The target is a bacterial protein containing a ChlI/MoxR AAA lid domain. Its site is mostly helical, with a nonpolar patch beside a group of basic side chains.

Target sequence: MKTYVVGVVNATRSHPDVYLGASPRGSLALARASQAYALIQGRDFVLPDDVKQLAGPTLSHRLILQPQARLKDLAATTVIAEVLASVPVELSQTAARA

Starting binder: DEKLFFKAFDILVEVILFERKDAKDDHDKESFKKSAKELFKIFLKEFSKHTSDEELTKEFVEKYDHLFKKIFKQ

Predicted structure:
């Protein structure tokens, strides 16, 4: 699961509407928040859907959007949703065994 | 089990304190405060799906709302 979290954070750095993406500290924050979310679901392991639920609130304040995206009032959470759709879950399947 | 919910909310507070140390100026702190409240709302919503006990839900809201106010020092 940590591989998927890192993949999502790295993809924020390459998204065309993002000027400055999230950092490795953002990856740690998202991973810990996802672990807490899984506990509420009754699990001791994180699923990709847990990360998807929390990526917006956890990462949105860490992104600086391109000026043209900001002029359109594009929300950072919308950008993060696009990033989540672009990162393959298959990279995280072997890590889900943890 | 309510112990798991308290544990999960305590981890959320840990995340919030960790990210607060990462904020560099007052503008970043205000943006982070909004994000932290959104995270709390998500967790509270999920908690509400697993219990219909309004008194327990109010306890979580009061405990963590008070704690967040202390962290951000309105």
């Amino acid at each position: 699961m940590k591989t998927y979290v890192v993949g999502v954070v790295n993809a924020t750095r390459s998204h065309p509407d993002v000027y400055l993406g999230a950092s490795p500290r953002g990856s740690l924050a998202l991973a810990r928040a996802s672990q807490a979310y899984a506990l509420i679901q009754g699990r001791d392991f994180v699923l990709p859907d847990d990360v998807k639920q929390l990526a917006g609130p956890t990462l949105s304040h860490r992104l600086i959007l391109q000026p043209q995206a900001r002029l359109k009032d594009l929300a950072a959470t919308t950008v993060i949703a696009e990033v989540l759709a672009s990162v393959p879950v298959e990279l995280s399947q072997t890590a889900a065994r943890a | 089990d309510e112990k798991l919910f308290f544990k999960a909310f305590d981890i959320l507070v840990e995340v919030i304190l960790f990210e607060r140390k990462d904020a560099k100026d007052d503008h970043d702190k205000e943006s982070f405060k909004k994000s932290a409240k959104e995270l709390f709302k998500i967790f509270l919503k999920e908690f509400s799906k697993h219990t219909s006990d309004e008194e327990l839900t109010k306890e979580f809201v009061e405990k963590y709302d008070h704690l967040f106010k202390k962290i951000f020092k309105q």

Structures and outcomes alike come from computer modelling, with no assay behind them. Each candidate is compared with the parent sequence, the best design so far. Positions refer to the binder, while names such as R32 refer to the target. The binder's first helix includes positions 4 to 22, and its second 28 to 50.

## Candidate 1

Suppose we introduce F to A at position 5, F to L at 32, S to D at 35 and I to L at 42. The old residues touch, respectively, I40; H61; S60 and H61; and Y37, L54 and P57. What happens to binding?

Prediction: It likely improves, and this becomes the parent sequence. The aspartate hydrogen-bonds to H61's side chain and backbone, while leucine 32 still meets H61. Positions 5 and 42 loosen, but phenylalanine 47 reaches I40. Aspartate may suit this basic neighbourhood, though no edit is isolated.

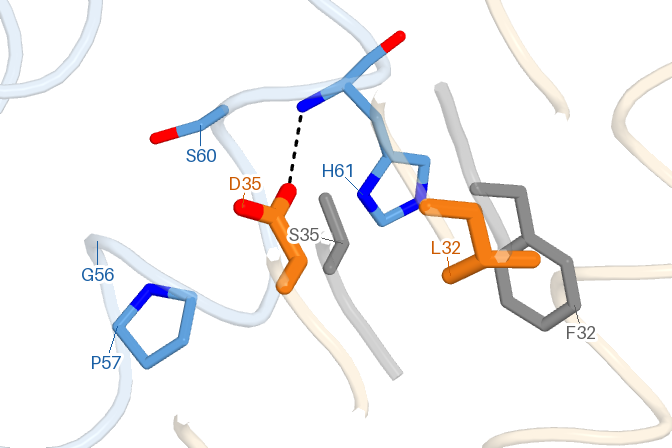
S to D at 35 and F to L at 32 near P57, S60 and H61, with old side chains gray, new ones orange and target residues blue. These views use one predicted model apiece and draw its polar contacts as dashes; only those that persist from model to model count as bonds in the text.

## Candidate 2

Aspartate 22 forms salt bridges with R25 and R62; glutamate 46 lies against Y37, I40 and Q41. Do D to N at position 22 and E to V at 46 weaken binding?

Prediction: Yes, they do. Valine keeps its neighbours, but neutral asparagine loses both salt bridges, the likelier cause.

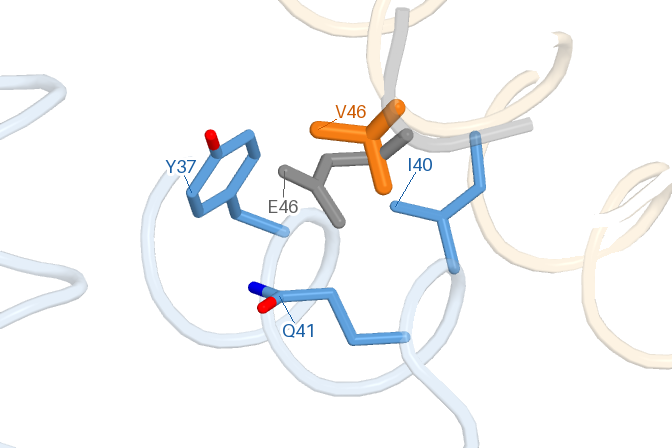
E to V at 46 beside Y37, I40 and Q41.

## Candidate 3

What's the verdict on L to M at position 4, which grazes L39, and F to L at 47, which rests on I40?

Prediction: Neutral, with binding about unchanged. Methionine settles against L39 and leucine keeps I40, so these nonpolar swaps seem equivalent.

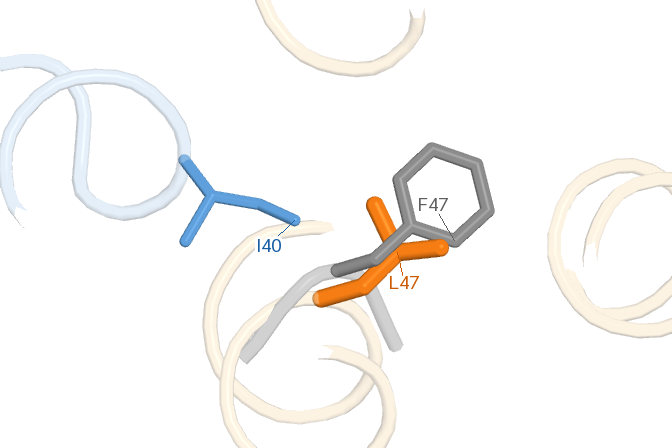
F to L at 47 beside I40.

## Candidate 4

Consider E to I at position 14, F to L at 18, E to R at 19 and L to K at 42. The glutamates pair with R32 and R62 respectively, phenylalanine covers R25 and A29, and leucine brushes Y37 and L54. Does affinity go up or down?

Prediction: Sharply down, with no reliable placement of the binder. Removing two salt bridges and adding positive charge near arginines probably contributes.

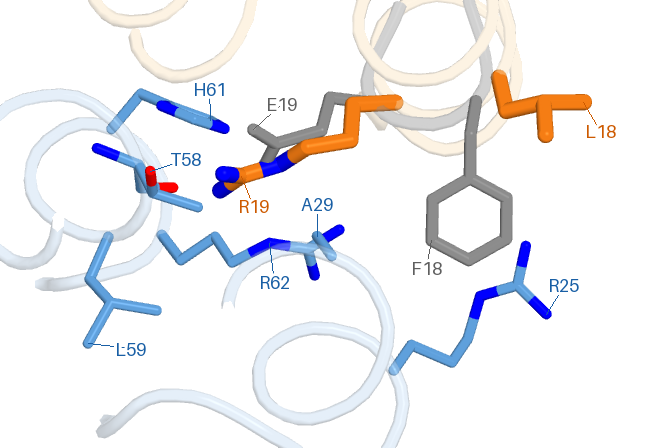
F to L at 18 and E to R at 19, overlaid on the parent's pose near R25, A29 and R62.

## Candidate 5

Suppose we make L to M at position 4 and K to R at 7, where leucine skims L39 and lysine leans on it. How does binding respond?

Prediction: Probably little change. Both replacements only graze L39, suggesting a tolerant edge.

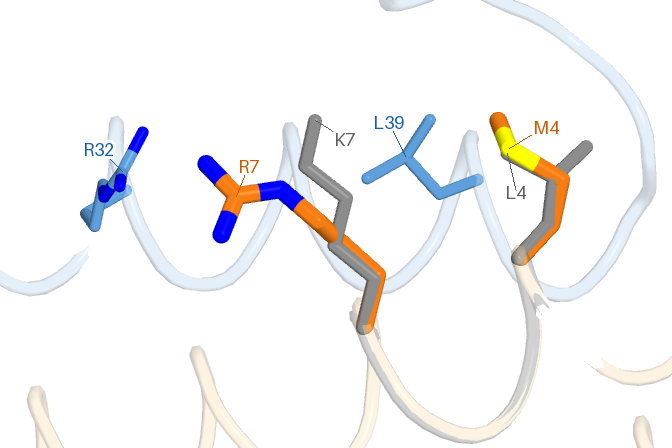
K to R at 7 and L to M at 4 near R32 and L39.

## Candidate 6

Take F to N at position 9, V to Q at 15, L to R at 32 and E to I at 46. The old residues contact, respectively, I40; A29, R32 and A33; H61; and Y37, I40 and Q41. Does binding weaken?

Prediction: Yes, greatly, and the complex becomes uncertain. Three nonpolar contacts turn polar, and burying polar groups without partners is a plausible cost.

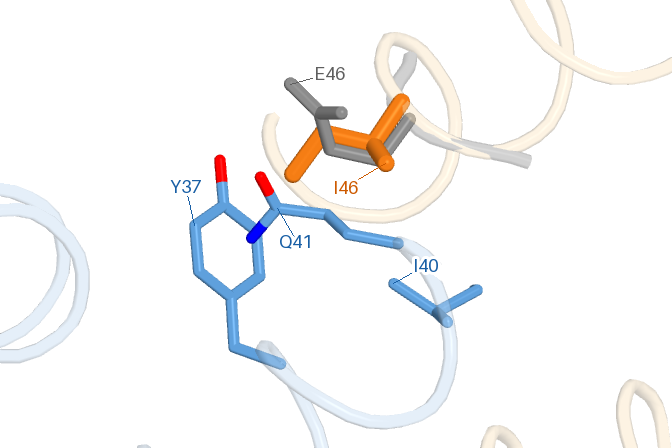
E to I at 46, overlaid on the parent's pose near Y37, I40 and Q41.

## Candidate 7

Glutamate 19 touches A29, hydrogen-bonds to H61 and pairs with R62. What's the verdict on E to S at position 19, with L to M at 4 beside L39?

Prediction: Neutral; binding looks much the same. Methionine grazes L39 and serine hydrogen-bonds to R62. This salt bridge seems dispensable, perhaps because aspartate 22 also engages R62.

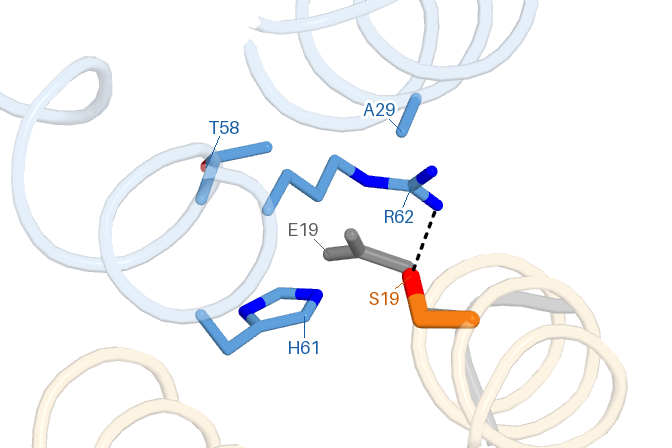
E to S at 19 near A29, H61 and R62.

## Candidate 8

Positions 11, 15 and 18 lie along the target helix running from R25 to A36. Which way do I to D at position 11, V to E at 15 and F to M at 18 push affinity?

Prediction: Far down, leaving no dependable binding arrangement. Despite nearby arginines, acids probably fit poorly against the methyl groups of A29, A33 and A36.

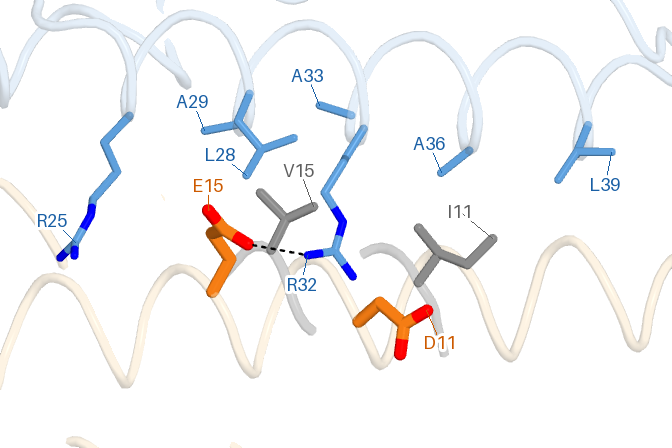
V to E at 15 and I to D at 11 near A29, R32, A33 and A36.

## Candidate 9

Suppose we introduce A to F at position 5, F to Y at 18 and F to L at 47. Currently 5 grazes I40, 47 rests on it, and 18 covers R25 and A29. What happens?

Prediction: Binding probably weakens greatly. Tyrosine meets R25 and L28 but leaves A29. Phenylalanine 5 reaches I40, while 9 loses it and 47 loosens. Leucine 47 is tolerated in candidate 3, so suspicion falls on the other edits or the combination.

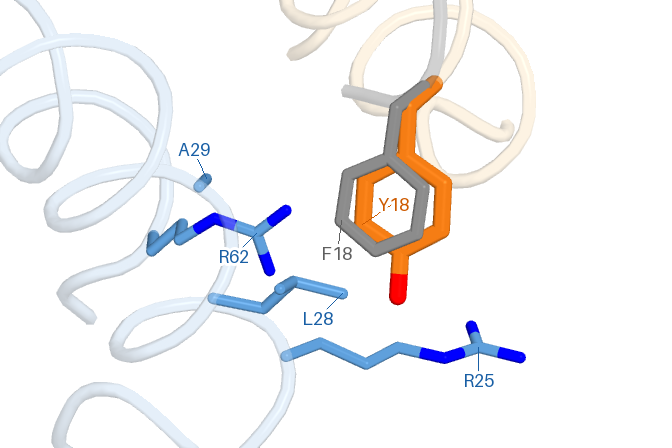
F to Y at 18 near R25, L28 and A29.

## Candidate 10

Lysine 7 touches L39, and leucine 42 brushes Y37, Q53, L54 and P57. Do K to Y at position 7 and L to F at 42 weaken binding?

Prediction: Yes, severely, with no trustworthy docking. Either ring might crowd the interface, but the contacts cannot settle the cause.

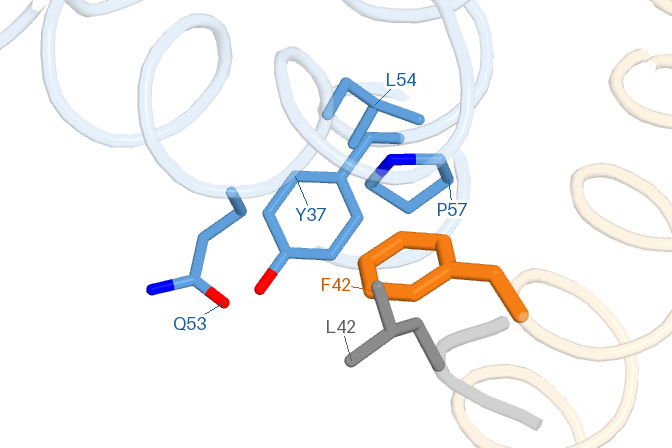
L to F at 42 near Y37, L54 and P57.

## Candidate 11

What's the verdict on E to Y at position 19 and D to H at 35? Both acids hydrogen-bond to H61, and the glutamate also pairs with R62.

Prediction: Very unfavourable. Tyrosine lies against A29, T58, H61 and R62 and bonds to T58's backbone; histidine touches S60 and H61. The extra packing apparently cannot replace the lost charges and hydrogen bonds to H61.

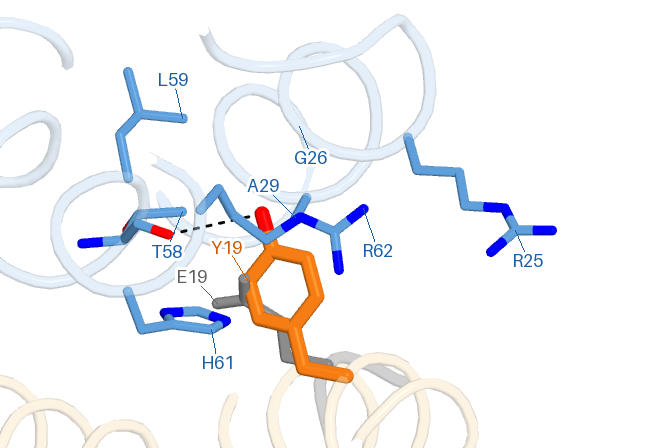
E to Y at 19 near A29, T58, H61 and R62.

## Candidate 12

Consider D to S at position 1, a loop residue without steady contact; E to S at 19, which engages A29, H61 and R62; and H to Q at 50, against Q41. Does affinity rise or fall?

Prediction: It rises, and all three edits enter the parent sequence. Serine 19 bonds to R62, glutamine keeps Q41, and position 1 stays free. Serine 19 brings no gain in candidate 7, so the other edits may matter, though the contacts don't show how.

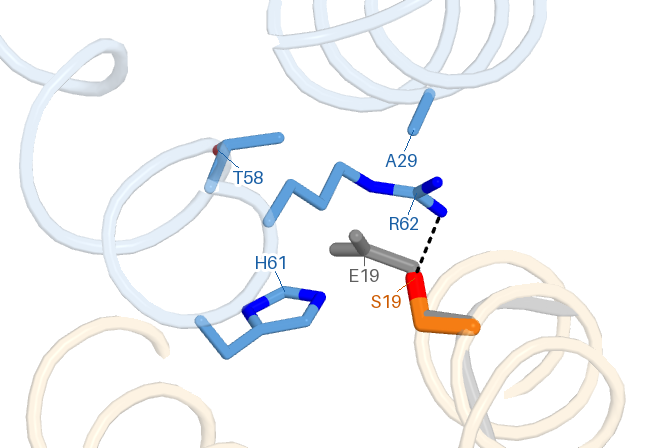
E to S at 19 near A29, H61 and R62.

## Candidate 13

Suppose we make A to R at position 8, E to K at 14 and E to A at 38. Alanine nestles against A36 and I40, glutamate 14 pairs with R32, and glutamate 38 touches P57. What becomes of binding?

Prediction: It probably weakens drastically, and the binder's placement is uncertain. Arginine may not fit the alanine's space, and lysine could repel R32.

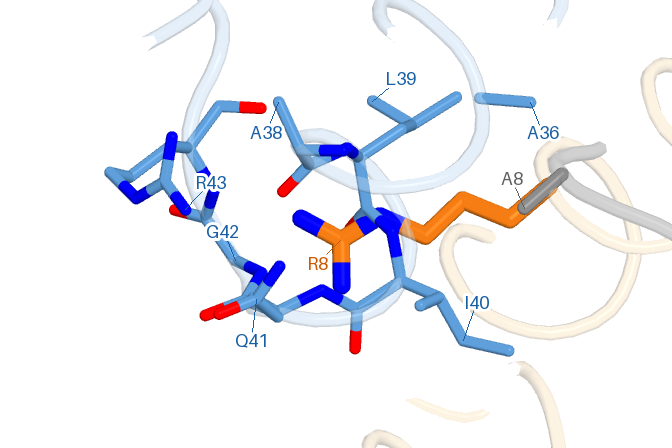
A to R at 8, overlaid on the parent's pose near A36, L39 and I40.

## Candidate 14

Aspartate 22 bridges R25 and R62, phenylalanine 43 covers A36, Y37, I40 and L54, and phenylalanine 47 meets I40. Do D to E at position 22, F to Q at 43 and F to I at 47 weaken binding?

Prediction: Yes, markedly; no convincing complex emerges. Stripping the ring at 43 from the nonpolar patch is the leading suspect, though it is not tested alone.

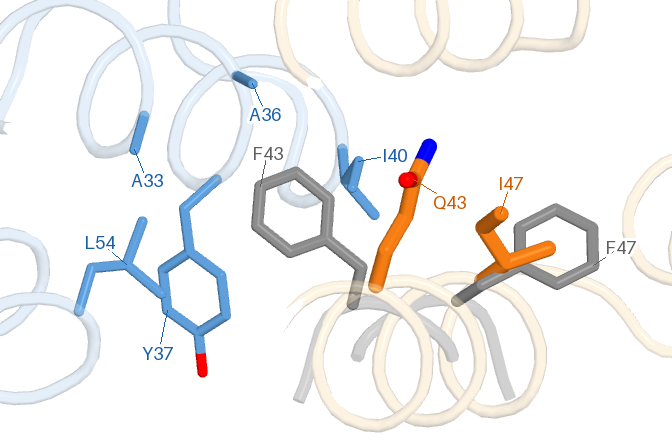
F to Q at 43 and F to I at 47 near A36, Y37, I40 and L54.

## Candidate 15

What's the verdict on D to E at position 28, which has no steady contact, and S to A at 31, which touches H61?

Prediction: Favourable, and both edits join the parent sequence. The longer glutamate just reaches H61, and alanine stays against it. Both replacements also favour helices, which may steady this segment.

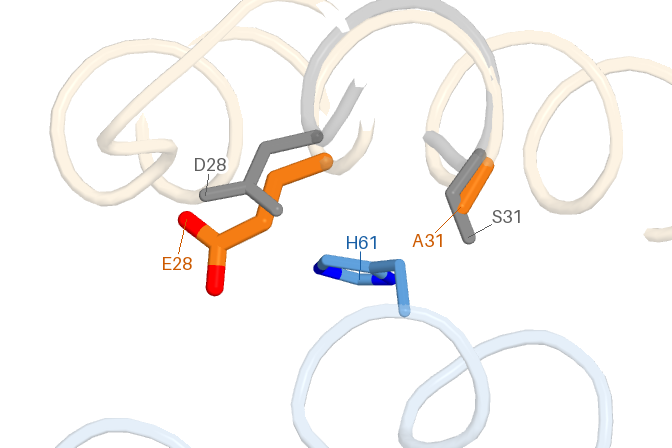
S to A at 31 and D to E at 28 beside H61.

## Candidate 16

Take L to K at position 12, which grazes A36; D to N at 22, which bridges R25 and R62; and E to Q at 38, against P57. Is affinity pushed up or down?

Prediction: Steeply down, without a credible bound arrangement. Losing the charge at 22 echoes candidate 2, and lysine beside A36 may add to the cost.

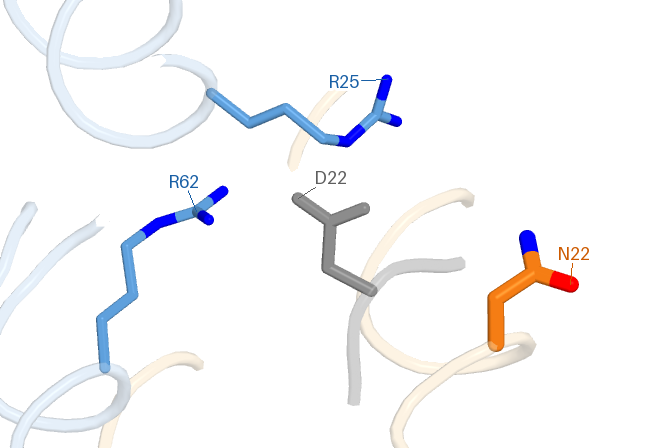
D to N at 22, overlaid on the parent's pose near R25 and R62.

## Candidate 17

Suppose we introduce K to R at position 7, against L39; E to A at 46, which bonds to Y37 and touches Q41; and L to V at 67, a third-helix residue without steady contact. What happens to binding?

Prediction: Probably little change, so the parent sequence stays. Arginine keeps L39, alanine keeps only packing with Y37, and valine remains uninvolved. Phenylalanine 9 regains I40. The hydrogen bond at 46 appears optional.

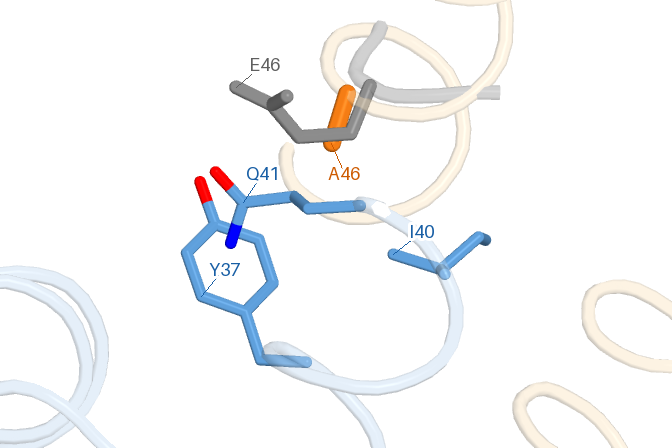
E to A at 46 near Y37, I40 and Q41.

## What the target wants

The best design is candidate 15, which includes the edits of candidates 1 and 12. Its modelled interface is confident, and its predicted binding is far better than the starting binder's.

Final binder: SEKLAFKAFDILVEVILFSRKDAKDDHEKEALKKDAKELFKLFLKEFSKQTSDEELTKEFVEKYDHLFKKIFKQ

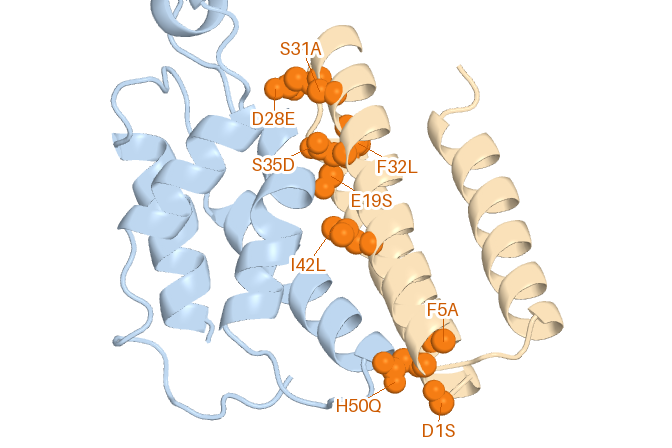
The final complex, with the target pale blue, the binder pale orange and side chains changed from the start as orange spheres.

The predictions favour a nonpolar centre: small alanine at 8, isoleucine at 11 and valine at 15 along the surface from A29 to I40, phenylalanine at 18 against R25 and A29, and phenylalanine at 43 over A36, Y37, I40 and L54.

Around it, they favour acids: glutamate at 14 for R32, aspartate at 22 for R25 and R62, and aspartate at 35 for H61, flanked by alanine at 31 and leucine at 32. Serine suffices at 19, and positions 4, 7, 46 and 47 accept some substitutions.

They argue against polar groups in the centre, removing the acids at 14, 22 or 35, and adding bulky rings at 7, 19 or 42. Because the edits come in groups, each single-position preference remains an inference.